# A nanobody against the arsenical resistance repressor ArsD

The surface this nanobody covered on ArsD, an arsenical resistance operon repressor from Chloroflexota, consisted of a helical stretch and neighbouring loops, with a mix of hydrophobic and polar side chains. All structures and binding effects here came from computation, so they are plausible estimates rather than measurements.

Target sequence: MNNNRSVRIFMMPQQSSCCGPAVGQTEEEIQSLKSTIEKETGCQVAVSNLFNGGDLTDYPQIVRILNSFGTGALPIIALDGGVVSMGTPTPEQAVLAIKEKINQT

Starting nanobody: QVQLVESGGGLVQAGGSLRLSCAASGSILSIAIMGWYRQAPGKQREVVATSLFRGVVLYADSVKGRFTISRDNDKNTVDLQMNNLKPEDTADYYCRALLLLSPDKADWYWGQGTQVTVSS

Folding the sequences together gives this model.
């Protein structure tokens, strides 16, 4: 069990009031990622919602990524502050990325 | 020194409009995120509208369709156009911004607030 390891998912909520496909992530997508990661890795998972001014000052590498690539990099998944995934992984892909990072440390 | 200064608040009748402005001053590289929050008496501060990285905008459900956030990167300002105002919009309105001081350094700043009162 990896209860002392911290996973953080950076996201923005979906906006669908404009023309074209929705931008951002649905609550279902984020909860599926969160619950699958918790279940399969045992890590504690927190969600940082950029609409609410999420925890970016503690993550300067995330700020640099978002400034360079924009919100298209979301969702960003970090393990103990280190980025392990960007874009829209399946929950299985996210778990594998996290486990691979844990095995490297 | 870096500061955020709000302006444009005041008293308006229900159904009216106001435009709030927030100006970032000091030595900054750019604005990464800038948004508007509000706090009504006895309530928690809540996010109203946010201009995210590269021009993506988001709104609280309670103001969607009535409020419009806009950013001017040349002037380092973010405005909130508030239309069809309701008494429940009465609050102190605060600007909050994530300002880039260098490519690798950013910090959050709050403005001092501007009061909006909507009378019936």
């Amino acid at each position: 069990m990896n209860n002392n390891r911290s996973v953080r998912i950076f996201m923005m909520p979906q906006q669908s009031s404009c023309c074209g496909p929705a931008v951002g992530q649905t609550e279902e997508e984020i909860q599926s990622l969160k619950s699958t990661i918790e279940k399969e890795t045992g890590c504690q998972v927190a969600v940082s919602n950029l609409f609410n001014g999420g925890d970016l000052t503690d993550y300067p590498q995330i700020v640099r990524i978002l400034n360079s690539f924009g919100t298209g990099a979301l969702p960003i998944i970090a393990l103990d502050g280190g980025v392990v995934s960007m874009g829209t992984p399946t929950p299985e892909q996210a778990v594998l990325a996290i486990k691979e990072k844990i095995n490297q440390t | 020194q870096v500061q955020l200064v709000e302006s444009g608040g005041g008293l308006v009748q229900a159904g009216g409009s106001l435009r709030l402005s927030c100006a970032a001053s000091g030595s900054i590289l750019s604005i990464a995120i800038m948004g508007w929050y509000r706090q009504a008496p006895g309530k928690q501060r809540e996010v109203v509208a946010t201009s995210l990285f590269r021009g993506v905008v988001l709104y609280a459900d309670s103001v969607k369709g009535r409020f419009t956030i806009s950013r001017d990167n040349d002037k380092n300002t973010v405005d909130l156009q508030m239309n069809n105002l309701k008494p429940e919009d009465t609050a102190d309105y605060y600007c909050r911004a994530l300002l880039l001081l260098s490519p690798d350094k950013a910090d959050w700043y709050w403005g001092q607030g501007t009061q909006v009162t909507v009378s019936s």

Numbering runs sequentially along each chain, without an antibody scheme. Each design was built from and compared with the best so far, called the reference.

1. L58K replaced a CDR2 leucine that lay against the target's Met12, Pro13, Gln15 and Phe51. Predicted binding was reduced. The variant could not be placed reliably on the target, perhaps because a charged lysine suited this largely hydrophobic patch poorly.

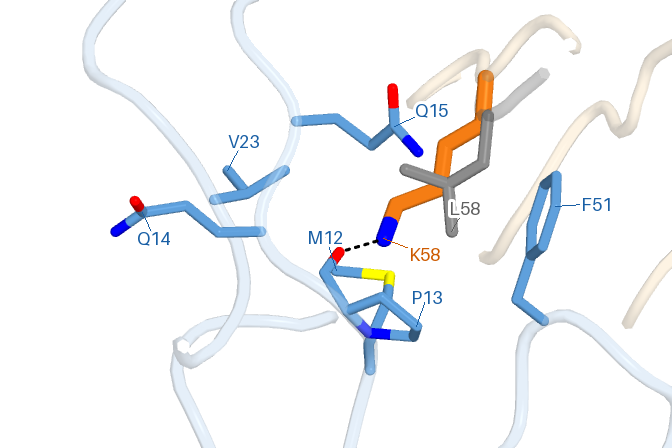
L58K near the target's Met12, Pro13, Gln15 and Phe51, with the old side chain gray, the new one orange and target residues blue. Here and below, any dashes link polar atoms that lie close in one sampled model; only those that persist from model to model count as bonds in the text.

2. R54G removed a CDR2 arginine that hydrogen-bonded to the backbone of the target's Ser68 and rested on Gly70. The replacement was expected to reduce affinity. Glycine made no lasting contact, suggesting that the long side chain was needed to reach the end of the helix.

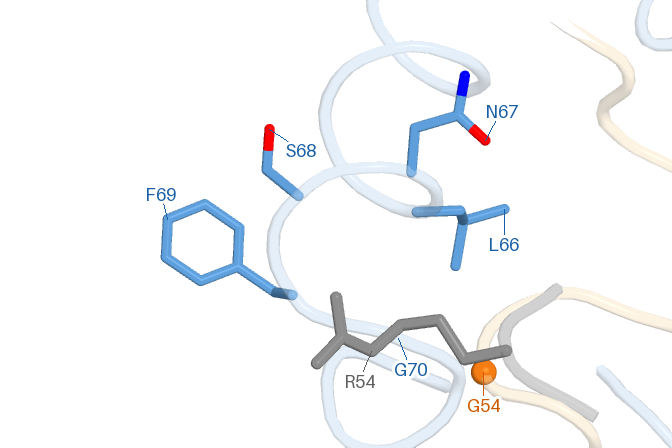
R54G beside the target's Ser68, Phe69 and Gly70.

3. D107Q neutralised a CDR3 aspartate that only grazed the target's Thr57. Predicted binding was essentially unchanged. Glutamine found no stable partner, so this position probably contributed little.

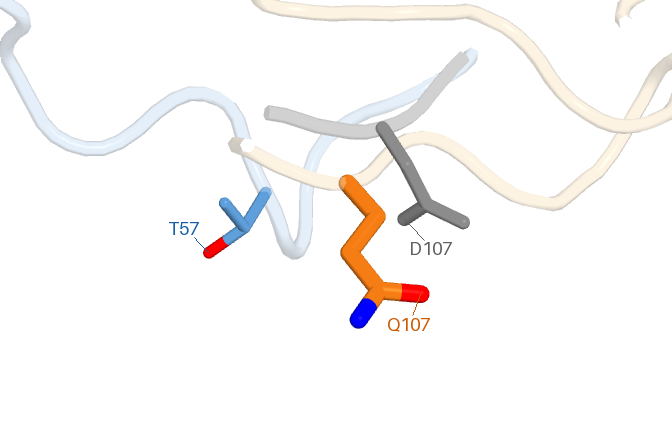
D107Q near the target's Thr57.

4. A106V enlarged a CDR3 alanine in marginal contact with the target's Thr57 and Val63. Predicted binding improved, and this design became the reference. Valine nestled against both residues and Pro60, probably filling space that alanine had left open. Elsewhere, the binder's Pro103 gained a backbone hydrogen bond to target Arg64, while the binder's Phe53 lost contact with target Leu56.

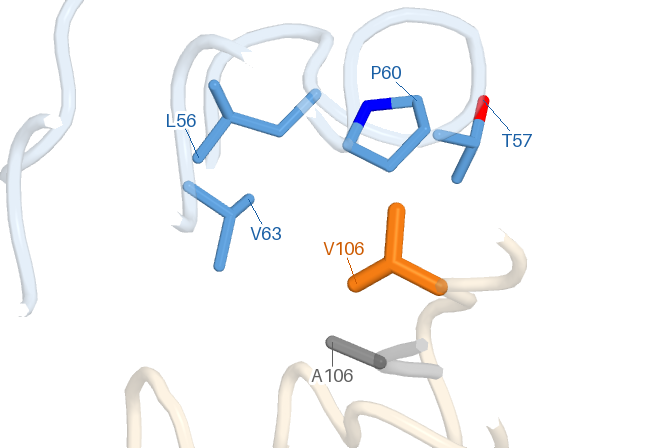
A106V with the target's Thr57, Pro60 and Val63.

5. S30R lengthened a CDR1 serine that had no consistent target contact. Expected affinity stayed about the same, and the replacement was set aside. Arginine reached the target's Asn67, but that contact alone apparently added little.

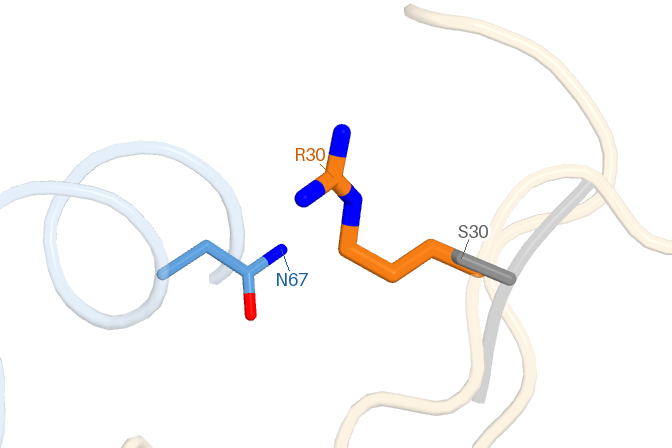
S30R near the target's Asn67.

6. L52H+Y59E+V106D altered two loops. In CDR2, Leu52 had touched target Met12 and Leu50, and Tyr59 had brushed target Phe51; in CDR3, Val106 had covered target Thr57, Pro60 and Val63. Predicted binding was greatly reduced, and no dependable binding arrangement emerged. Putting polar or charged groups at hydrophobic contacts was a likely cause, though no single replacement could be blamed.

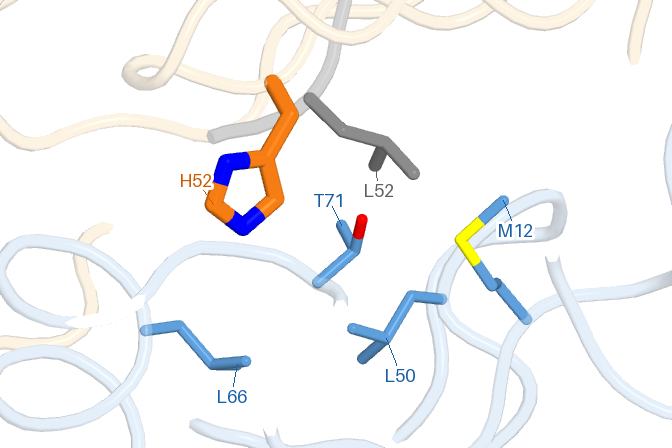
L52H, overlaid on the reference's pose, near the target's Met12, Leu50 and Thr71.

7. V57N+L98W+V106Y replaced a valine that skimmed target Gln15, a CDR3 leucine resting on target Leu56, and the valine against target Thr57, Pro60 and Val63. The combination was expected to reduce affinity. Tryptophan spread over target Leu56, Thr57 and Val63, but tyrosine kept only Val63. The binder also lost Leu52's contact with target Met12 and Pro103's bond to target Arg64. Two large rings may have crowded this region.

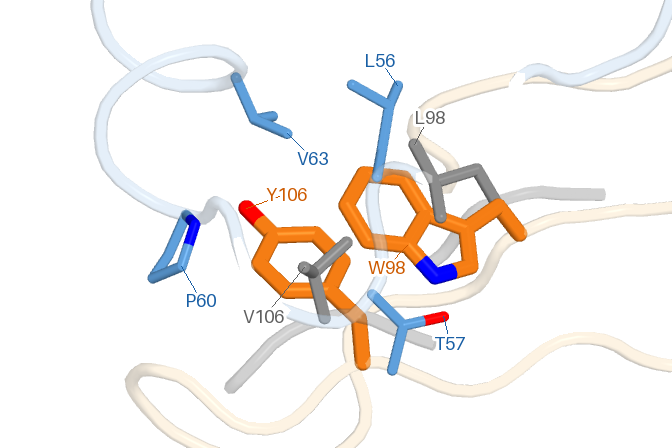
V106Y and L98W with the target's Leu56, Thr57, Pro60 and Val63.

8. F53Q+Y59M+L98W changed the CDR2 phenylalanine lying on target Val63, Leu66 and Asn67, along with the residues beside target Phe51 and Leu56. Predicted binding was reduced. Glutamine hydrogen-bonded to target Asn67 but gave up Val63, methionine made only light contact, and tryptophan bonded to the backbones of target Gly53 and Gly54. CDR1 gained packing, while the salt bridge from binder Asp104 to target Arg64 disappeared. The new contacts may not have repaid the loss of that bridge and the phenyl ring.

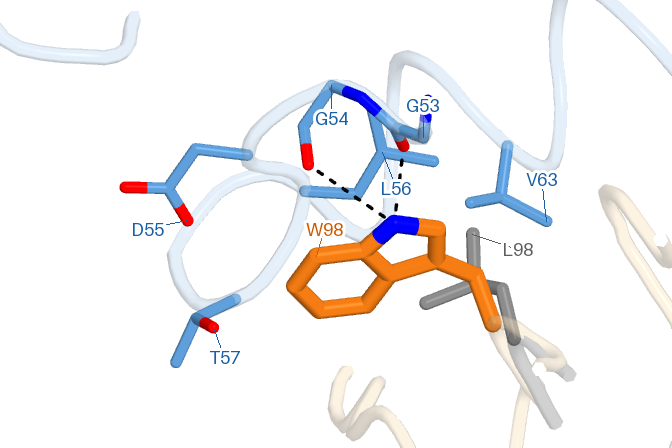
L98W beside the target's loop from Gly53 to Thr57.

9. I33Y put an aromatic ring in place of a CDR1 isoleucine that lightly touched target Leu50 and Leu56. Predicted binding fell sharply. Tyrosine hydrogen-bonded to the backbone of target Phe51, while binder Thr50 lost its bond to that residue and binder Leu52 left target Leu50. Despite some contacts gained elsewhere, the ring may have been too bulky for this spot.

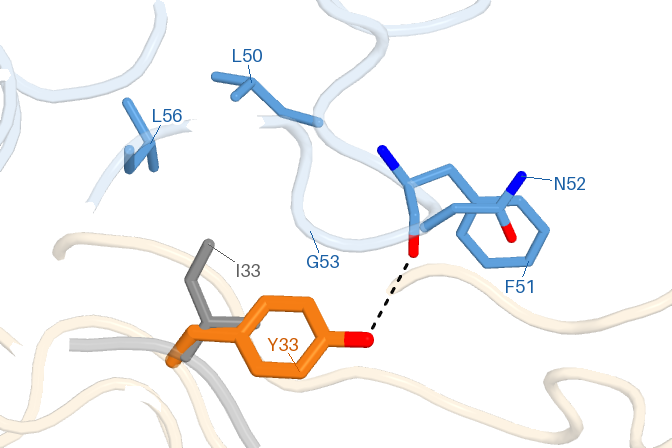
I33Y near the target's Leu50, Phe51, Gly53 and Leu56.

10. P103L+D107R+W108Y reworked CDR3, where proline's backbone had bonded to target Arg64, aspartate had grazed target Thr57, and tryptophan had covered target Gly53 and Thr57. Predicted binding was about the same. Leucine preserved the backbone bond, while arginine and tyrosine only brushed Thr57. Binder Arg96 now leaned on target Gly53, possibly making up for the smaller ring.

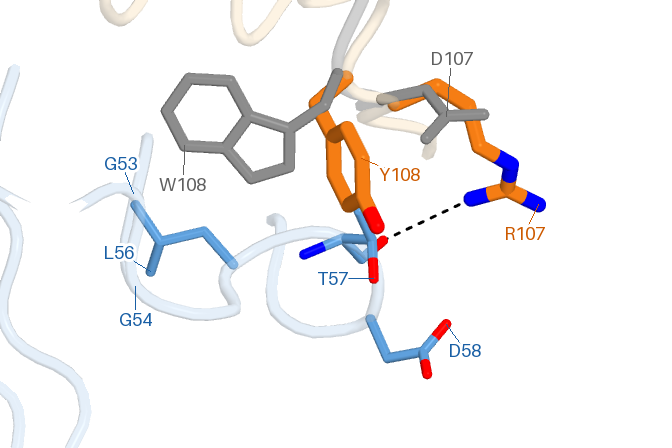
W108Y and D107R near the target's Gly53 and Thr57.

11. V56T introduced a hydroxyl at a CDR2 position touching target Met12 and Thr71. Expected affinity hardly moved, so the reference stood. The similarly shaped threonine kept both contacts and hydrogen-bonded to Thr71, a gain perhaps offset by the cost of taking its hydroxyl out of water.

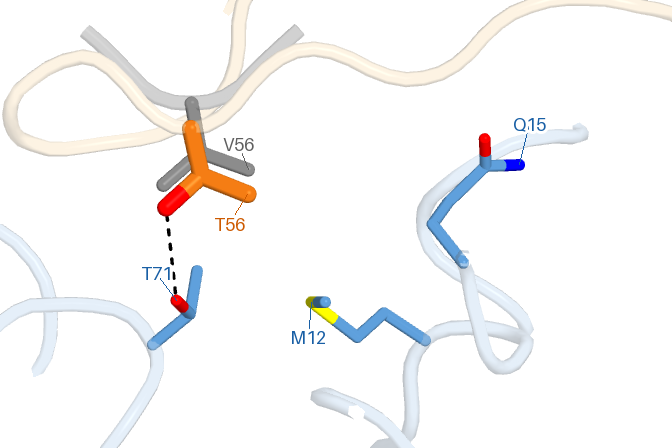
V56T with the target's Met12 and Thr71.

12. Y59I replaced the tyrosine at the edge of target Phe51. The change was expected to reduce affinity. Isoleucine had no persistent contact, and binder Val56 lost its packing against target Met12, hinting that tyrosine helped position CDR2.

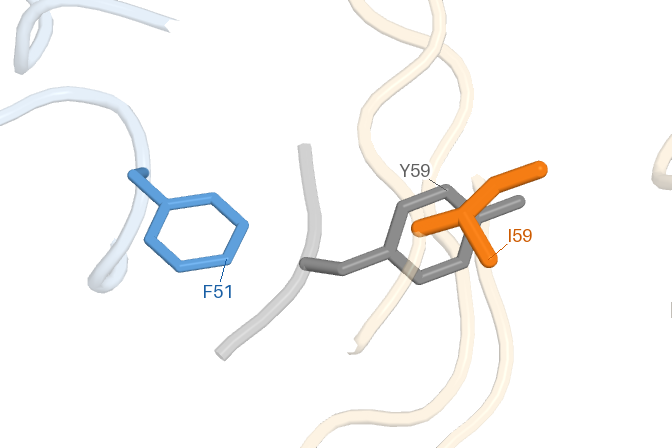
Y59I near the target's Phe51.

13. S30R+A32S+V56T combined two earlier replacements with one at a CDR1 alanine that skimmed target Val63. Binder Ser30 had lacked a steady partner, and Val56 had touched target Met12 and Thr71. This set was expected to enhance affinity and became the reference. Arg30 and Ser32 both hydrogen-bonded to target Asn67, the arginine to its backbone, and Thr56 bonded to target Thr71. These bonds apparently outweighed losing binder Thr50's bond to target Phe51 and binder Leu52's contact with target Leu50. A32S was never tried alone, so its effect could not be separated from cooperation among the three.

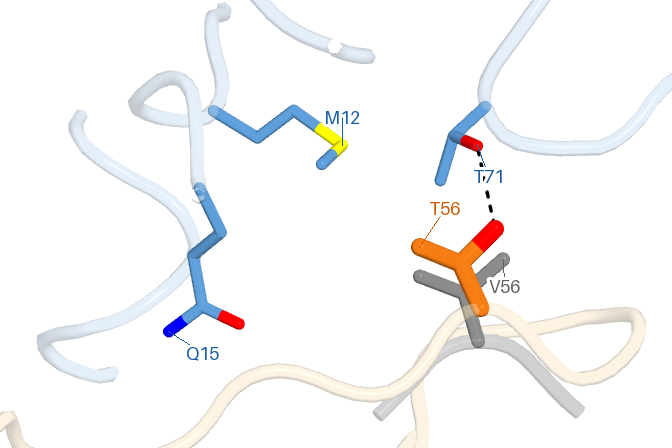
V56T beside the target's Met12, Gln15 and Thr71.

14. R30S+R54G+V57T removed the arginine bonded to target Asn67 and the one spanning target Asn67 to Gly70, and changed the valine near target Gln15. Predicted binding was reduced. Serine still bonded to Asn67 and threonine remained peripheral, but glycine had no stable contact. Losing Arg54 was a plausible cause, as in design 2.

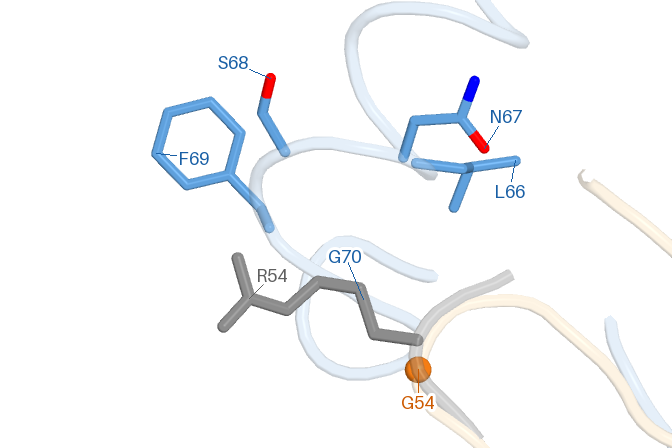
R54G alongside the target's Asn67 to Gly70.

15. V57A+L58R+L98G changed the valine near target Gln15, the leucine on the target's Met12 and Phe51 patch, and the leucine on target Leu56. A large reduction in affinity was predicted. Alanine stayed peripheral, arginine bonded to the backbone of target Pro13, and glycine lost Leu56. Contacts shifted elsewhere too, with binder Arg30 losing its bond to target Asn67 and binder Phe53 its packing there. Charge on a hydrophobic patch and a gap beneath CDR3 may both have contributed.

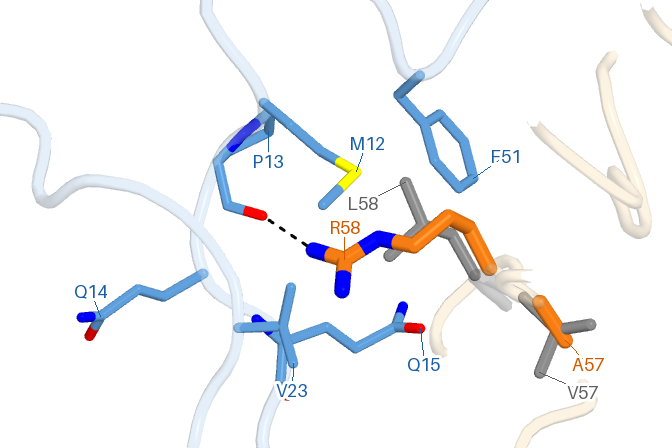
L58R and V57A near the target's Met12, Pro13, Gln15 and Phe51.

16. R30W+R54G+D107E replaced both arginines along the target's Asn67 to Gly70 stretch, plus the aspartate grazing target Thr57. Predicted binding declined. Tryptophan packed against and hydrogen-bonded to Asn67, glutamate stayed marginal, and glycine again made no lasting contact, probably repeating the cost of removing Arg54.

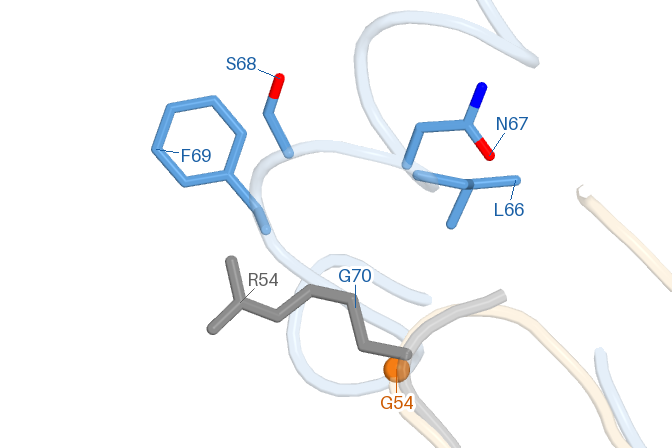
R54G near the target's Asn67, Ser68, Phe69 and Gly70.

The best overall was design 13, carrying S30R+A32S+V56T+A106V. Its predicted binding was greatly improved over the start, with moderate confidence in the modelled interface.

Final nanobody: QVQLVESGGGLVQAGGSLRLSCAASGSILRISIMGWYRQAPGKQREVVATSLFRGTVLYADSVKGRFTISRDNDKNTVDLQMNNLKPEDTADYYCRALLLLSPDKVDWYWGQGTQVTVSS

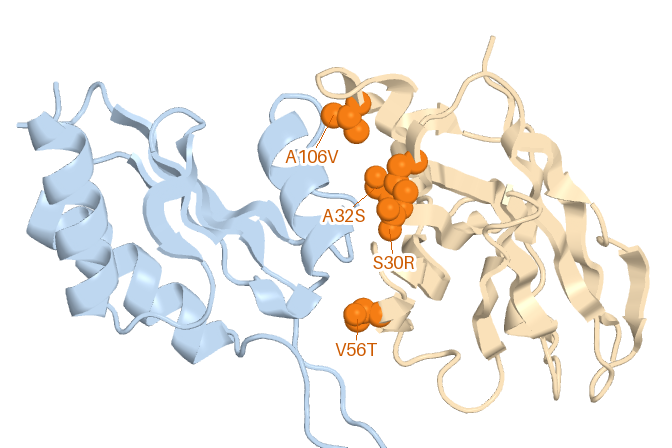
The final complex, with the target pale blue, the binder pale orange and side chains that differ from the start as orange spheres.

For this target, the predictions favored a binder with well-fitted hydrophobic side chains: Leu52 and Leu58 around target Met12, Phe53 on the helix, and Leu98 on target Leu56. Valine at binder position 106, against target Thr57, Pro60 and Val63, was the only replacement that helped on its own. Among polar contacts, they favored keeping Arg54 at the backbone of target Ser68 and adding, as a set, Arg30 and Ser32 at target Asn67 and Thr56 at target Thr71. The best design also retained Tyr59 and the salt bridge from Asp104 to target Arg64, whereas binder position 107 appeared tolerant. The predictions argued against charge on the hydrophobic patches, glycine at position 54 and tyrosine at 33, and, less conclusively, against large rings at 98 and 106.